Researcher: How can a small helical protein grip a surface where charged and oily side chains lie close together? Burying a charge without a partner is costly, yet oily patches need cover. The target is the FAD assembly factor SdhE from Alphaproteobacteria: MGNSKEKKIKKLIFRSMHRGTKEMDIILGNFANKYLHNFSDDELNEFATILEIPDDILFNWYMKKSNIPEIYKTKILKLIMNFKVAS

The starting minibinder has 75 residues: RLERALRRGRRGRASDADVFVLIRYAVRRGGESDDPFDEREVRRAVNAALRAMHEPRKYRVAVRELARVVERLAQ

Modelled complex:
Amino acid sequence: MGNSKEKKIKKLIFRSMHRGTKEMDIILGNFANKYLHNFSDDELNEFATILEIPDDILFNWYMKKSNIPEIYKTKILKLIMNFKVAS
Amino acid sequence: RLERALRRGRRGRASDADVFVLIRYAVRRGGESDDPFDEREVRRAVNAALRAMHEPRKYRVAVRELARVVERLAQ
């Protein structure tokens, strides 16, 4: 694997685990650890875009308390929203 | 397309699709940059737009700023 892609993955995993809310740290951190090493560069870029979404917005989408705008219903966002964290 | 999204963003006429184009481009180029200022500027502009998405006046201002950031990164 290219050293550049591995650095990008490590950066994204770190950002997923250090968002500032316990719930989103757990959800996104576990998701990133499970999936990011198998993502293409395009999928990593899409994930990076999703990480820029504020935690309160993402969490409301995850808990289905608000509708996701159609333009944001991408493959990667759908995968995140259906991701179940095992206790 | 990026050019249309930039023009419409600067003019306060960007659709949600236009804004998403700007966000994706900004995040990609900010992440590719060796200058940490670029990534911080992108994060600030994208967050402002996303937090303002239900407040039309703030949204237009935030999207105009996002378009300015994207335009700088495209050069």
């Amino acid at each position: 694997m290219g050293n550049s892609k591995e650095k990008k993955i490590k950066k994204l995993i770190f950002r997923s685990m250090h968002r500032g809310t316990k719930e989103m740290d757990i959800i996104l951190g576990n998701f990133a650890n499970k999936y990011l090493h198998n993502f293409s560069d395009d999928e990593l870029n899409e994930f990076a875009t999703i990480l820029e979404i504020p935690d309160d917005i993402l969490f409301n989408w995850y808990m289905k308390k608000s509708n996701i705008p159609e333009i944001y219903k991408t493959k990667i966002l759908k995968l995140i929203m259906n991701f179940k964290v095992a206790s | 397309r990026l050019e249309r999204a930039l023009r419409r963003g600067r003019r306060g006429r960007a659709s949600d699709a236009d804004v998403f184009v700007l966000i994706r481009y900004a995040v990609r180029r900010g992440g590719e940059s060796d200058d940490p200022f670029d990534e911080r500027e992108v994060r600030r502009a994208v967050n402002a737009a996303l937090r303002a998405m239900h407040e039309p006046r703030k949204y237009r201002v935030a999207v105009r700023e996002l378009a300015r950031v994207v335009e700088r990164l495209a050069q």

Modeller: Every structure and binding outcome here is computed, not measured. The starting design has no reliable pose, so its contacts are unknown.

Researcher: Explain what p.Ala17Ile + p.Glu39Gln + p.Arg51Ile, in binder helices 2 and 3, does to binding.

Modeller: It impairs predicted binding. Two charges go and oily bulk arrives, but without a credible pose the cause is unclear.

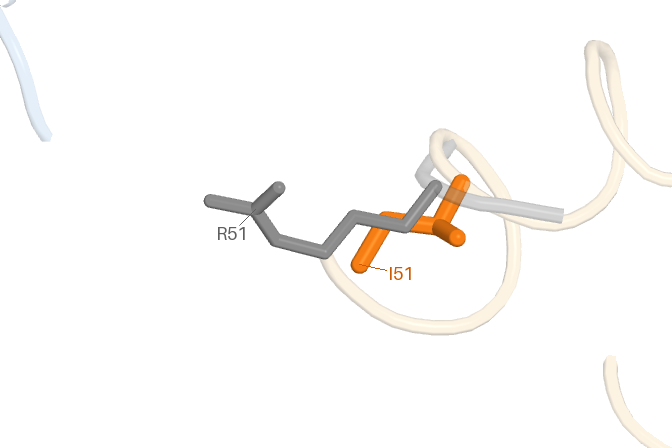
Close-up of p.Arg51Ile, with old side chains gray, new ones orange and target residues blue, though none is near enough to draw here. Each close-up shows one of several predicted models, with close polar atoms joined by dashes; the description keeps to bonds found in a majority of the models.

Researcher: If we swap in p.Phe20Gln + p.Val27Ile + p.Arg43Met, in the same helices, does the binder hold on differently?

Modeller: Yes, its modelled hold weakens. An aromatic ring and a charge are lost together, and placement remains uncertain.

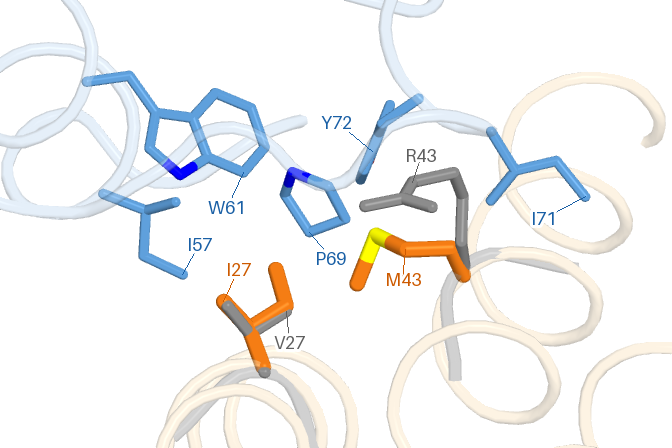
p.Val27Ile and p.Arg43Met, with target Ile57, Trp61, Pro69, Ile71 and Tyr72.

Researcher: How is binding affected by p.Val27Ser + p.Leu50Ile + p.Arg51Asp?

Modeller: Negatively, in the prediction. All three new residues favor helices less, which might matter, but there are no dependable contacts to consult.

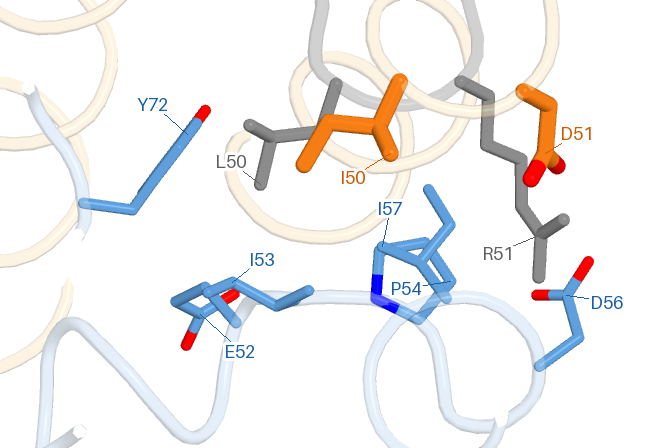
p.Leu50Ile and p.Arg51Asp, with target Glu52, Ile53, Pro54, Asp56, Ile57 and Tyr72.

Researcher: Does p.Glu39Asp, in helix 3, represent an improvement?

Modeller: No, predicted binding is about the same. The acid shortens, and the binder still finds no definite seat.

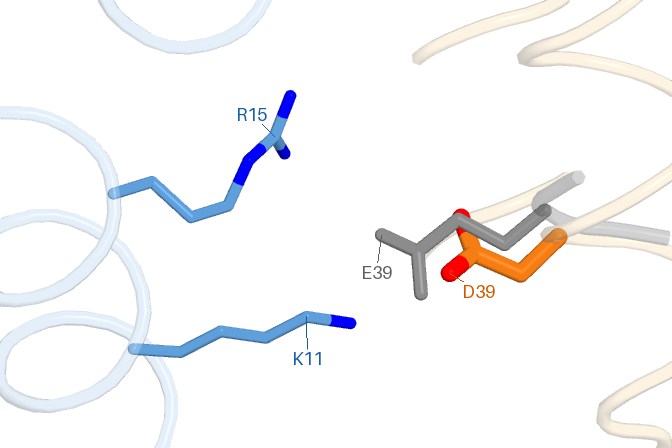
p.Glu39Asp, with target Lys11 and Arg15.

Researcher: Is p.Arg43Asn, one turn along, a stronger or weaker binder than the incumbent, still the starting design?

Modeller: A weaker one, as computed, again without a clear pose. This isolated mutation suggests that arginine's length or charge is useful.

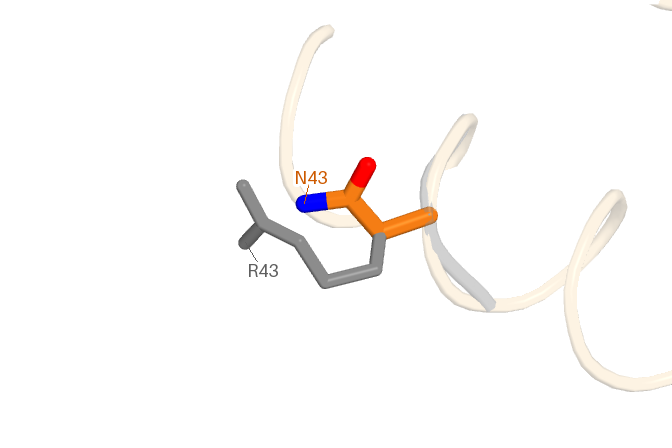
p.Arg43Asn, with no target residue close enough to draw.

Researcher: Explain what p.Phe20Met + p.Arg43Gln does.

Modeller: It impairs modelled binding and leaves the pose unresolved. Losing Arg43 could be enough, so the methionine cannot be judged.

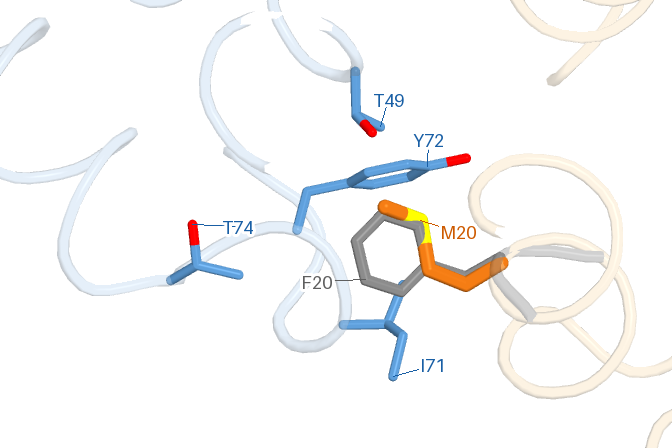
p.Phe20Met, with target Thr49, Ile71, Tyr72 and Thr74.

Researcher: With p.Phe20Tyr + p.Arg28Gln + p.Arg43Met, does the hold change?

Modeller: Yes, it is predicted to loosen, with no trustworthy pose. Two positive charges go, and every variant replacing Arg43 so far has fallen behind.

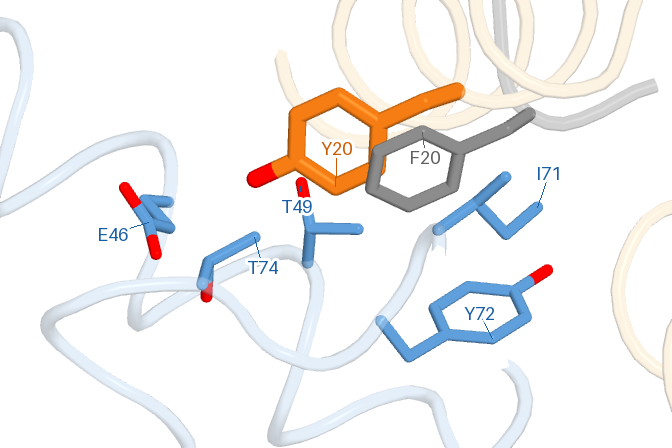
p.Phe20Tyr, with target Glu46, Thr49, Ile71, Tyr72 and Thr74.

Researcher: How is binding affected by p.Phe37Asp, at the start of helix 3?

Modeller: Positively, in the prediction, making this the incumbent. A pose emerges, although Asp37 itself makes no lasting target contact. Aspartate often stabilizes a helix's amino end, so the benefit may come through the binder's fold.

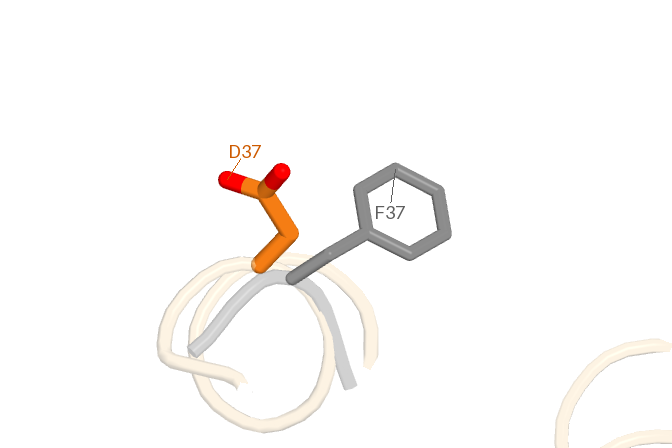
p.Phe37Asp, with no target residue close enough to draw.

Researcher: Binder Phe20 now rests against target Ile71, Tyr72 and Thr74, and Leu50 against Ile53, Pro54 and Tyr72. Asp34, in a loop, has no regular partner. Is p.Phe20Leu + p.Asp34Glu + p.Leu50Tyr an improvement?

Modeller: Yes, a predicted improvement, and all three carry forward. Leu20 keeps only Tyr72, Glu34 stays unengaged, and Tyr50 adds target Glu52 to leucine's contacts. Binder Arg24 also gains a salt bridge to Glu46. A ring with a polar tip plausibly suits an oily patch with an acidic edge, but the credit cannot be divided.

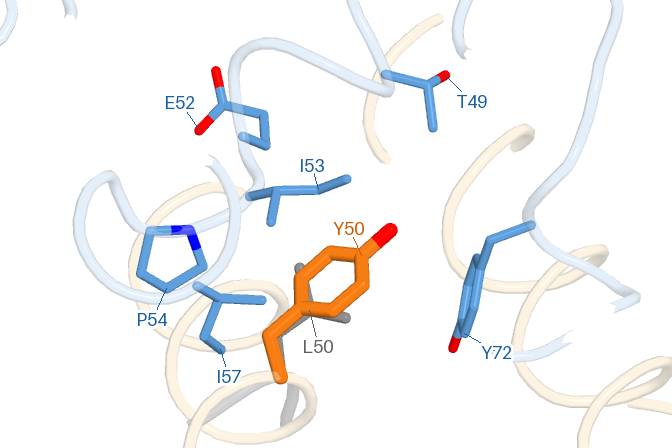
p.Leu50Tyr, with target Thr49, Glu52, Ile53, Pro54, Ile57 and Tyr72.

Researcher: In this incumbent, binder Glu39 forms a salt bridge with target Lys11. Is p.Glu39Asp stronger or weaker here?

Modeller: Weaker, as modelled. Asp39 pairs with target Arg15 instead. The charge is the same, so reach probably matters, which may not have shown earlier because that binder had no settled pose.

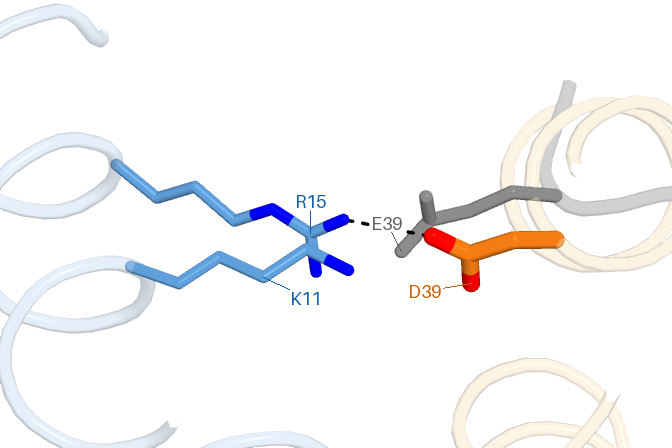
p.Glu39Asp, with target Lys11 and Arg15.

Researcher: Binder Asp16, in helix 2, touches target Ile71, while Asn47, in helix 3, hydrogen-bonds to the backbone of Glu52. Explain what p.Asp16Glu + p.Asn47Arg does.

Modeller: It enhances predicted binding, and both join the incumbent. Glu16 still touches Ile71, and Arg47 forms a salt bridge with Glu52. That charge pairing may help, as may glutamate's greater liking for helices.

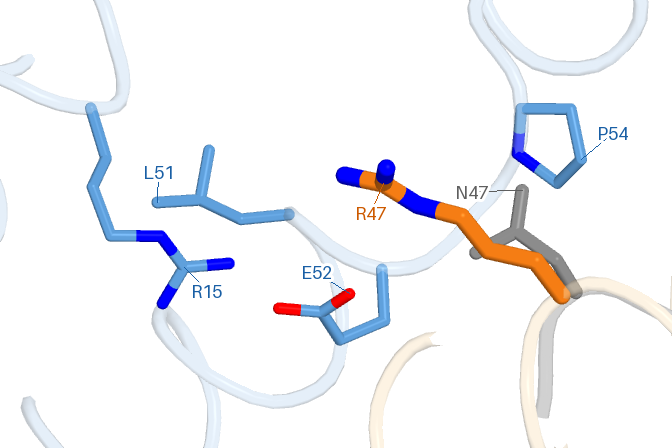
p.Asn47Arg, with target Arg15, Leu51, Glu52 and Pro54.

Researcher: Binder Arg24 pairs with target Glu46, Arg51 lies against Pro54, and Glu34 has no partner. If we swap in p.Arg24Ser + p.Glu34Arg + p.Arg51Leu, does the hold change?

Modeller: Yes, the computed hold is far weaker. Leu51 retains Pro54 and Arg34 stays unengaged, but Ser24 only grazes target Thr49. The lost salt bridge is the likeliest cause, though it is not isolated.

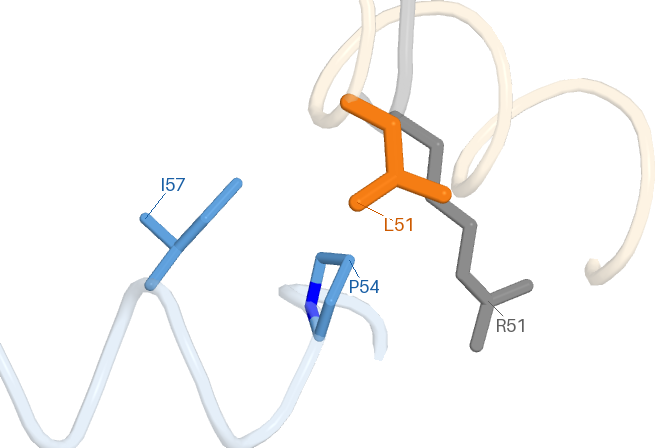
p.Arg51Leu, with target Pro54 and Ile57.

Researcher: Binder Arg47 pairs with target Glu52, while Ala5 in helix 1 and Ala49 in helix 3 make no sustained contact. How is binding affected by p.Ala5Ile + p.Arg47Lys + p.Ala49Phe?

Modeller: Positively, by prediction, so this becomes the incumbent. None of the new residues steadily touches the target, so the bridge from position 47 appears dispensable. Elsewhere, binder Glu16 gains a hydrogen bond to Tyr72, Arg24 meets Thr49 and Arg28 meets Asn45, while Arg51 leaves Pro54 and Met53 leaves Tyr72. The larger oily residues may adjust the binder's own packing and reseat helix 2.

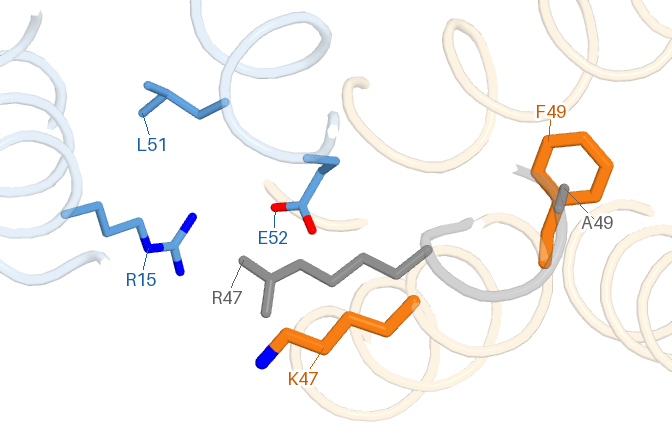
p.Arg47Lys and p.Ala49Phe, with target Arg15, Leu51 and Glu52.

Researcher: Binder Glu16 lies against target Ile71 and Tyr72, hydrogen-bonding to the latter. Ala17 brushes Ile71, and Tyr50 covers Glu52, Ile53 and Pro54. Is p.Glu16Tyr + p.Ala17Leu + p.Tyr50Trp an improvement?

Modeller: No, a large predicted regression. Tyr16 keeps only Ile71, and Leu17 still just brushes it. Trp50 gives up Glu52 and reaches Trp61 and Tyr72. Binder Arg51 regains Pro54 and pairs with Asp56, while Arg24 leaves Thr49. The added bulk may shift the binder, and the new contacts apparently fail to repay losses such as the hydrogen bond.

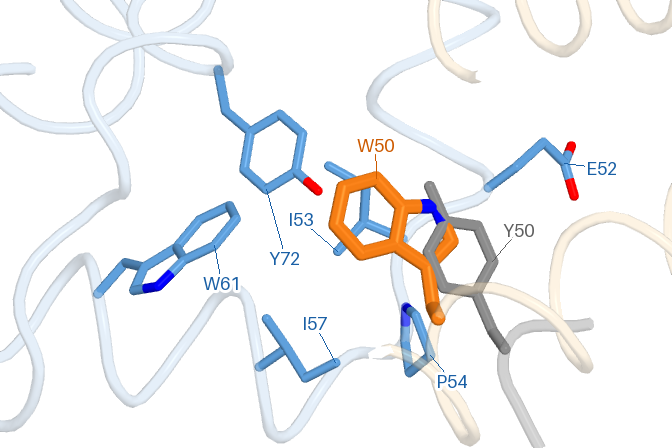
p.Tyr50Trp, with target Glu52, Ile53, Pro54, Ile57, Trp61 and Tyr72.

Researcher: Binder Leu20, like Glu16, sits against target Ile71 and Tyr72, while Glu3 in helix 1 has no partner. Is p.Glu3Asp + p.Glu16Asp + p.Leu20Tyr stronger or weaker?

Modeller: Weaker, in the prediction. Asp3 stays unengaged, Asp16 loses Tyr72 and hardly reaches Ile71, and Tyr20 trades Ile71 for Thr49. Aspartate seems too short for the hydrogen bond, and poorer cover of Ile71 may contribute.

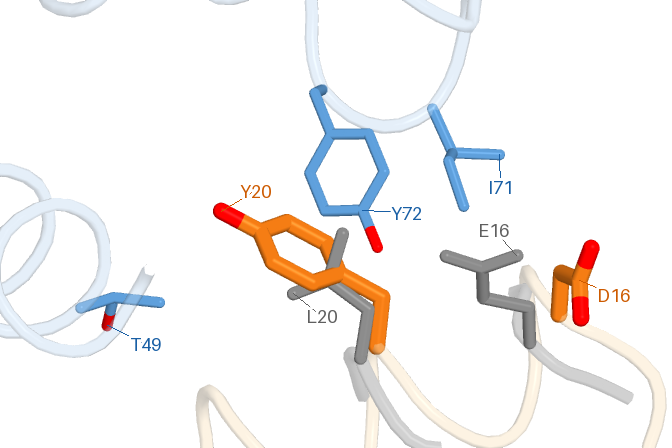
p.Leu20Tyr and p.Glu16Asp, with target Thr49, Ile71 and Tyr72.

Researcher: Binder Val27 nestles against target Ala48 and Thr49. Arg43 forms a salt bridge with Glu52 and leans on Arg15 despite their like charges, while Glu16 holds Ile71 and Tyr72. Explain what p.Glu16Tyr + p.Val27Tyr + p.Arg43Met does.

Modeller: It greatly impairs predicted binding, and no reliable pose survives. Tyrosine may crowd valine's spot, methionine cannot form a salt bridge, and Tyr16 featured in another large decline. Any of them could contribute.

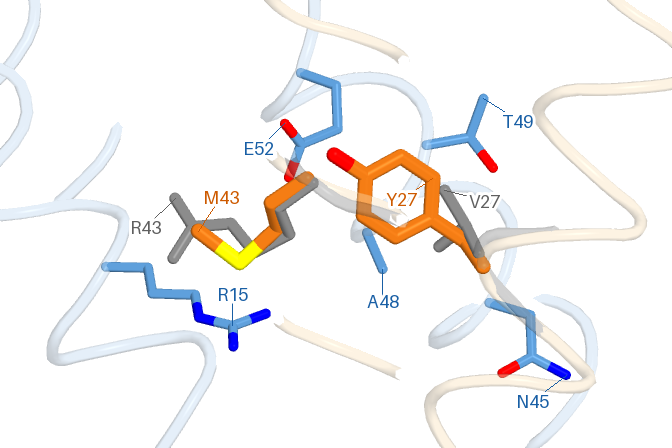
p.Val27Tyr and p.Arg43Met overlaid on the incumbent's pose, with target Arg15, Asn45, Ala48, Thr49 and Glu52.

Researcher: Which design is best overall?

Modeller: The one carrying p.Ala5Ile + p.Asp16Glu + p.Phe20Leu + p.Asp34Glu + p.Phe37Asp + p.Asn47Lys + p.Ala49Phe + p.Leu50Tyr. Its interface is confidently modelled, and its predicted binding is far better than the start's: RLERILRRGRRGRASEADVLVLIRYAVRRGGESEDPDDEREVRRAVKAFYRAMHEPRKYRVAVRELARVVERLAQ

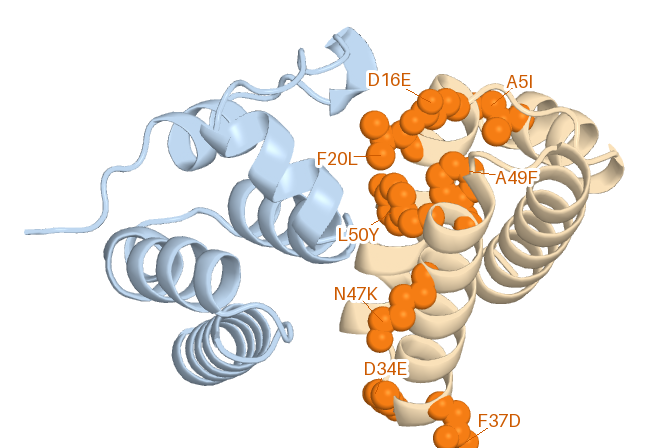
The final complex, with the target pale blue, the binder pale orange and side chains that differ from the start as orange spheres.

Researcher: What does this target want from a binder?

Modeller: The predictions favor moderately sized packing groups flanked by long charged side chains. On binder helix 2, that means glutamate at 16 to hydrogen-bond with target Tyr72, leucine at 20 over Ile71 and Tyr72, and compact valine at 27 against Ala48 and Thr49. Arg24 pairs with Glu46, and Arg28 rests on Asn45.

On helix 3, they favor glutamate at 39, reaching both target Lys11 and Arg15, and arginine at 43, pairing with Glu52. Val46 also touches Glu52, and tyrosine at 50 spans Glu52, Ile53 and Pro54. Outside the interface, aspartate at 37 is favored over phenylalanine.

They argue against shortening the acids at 16 and 39, removing the arginines at 24 and 43, or putting larger aromatics at 16, 20, 27 and 50. Of those warnings, only the ones for 39 and 43 rest on single mutations.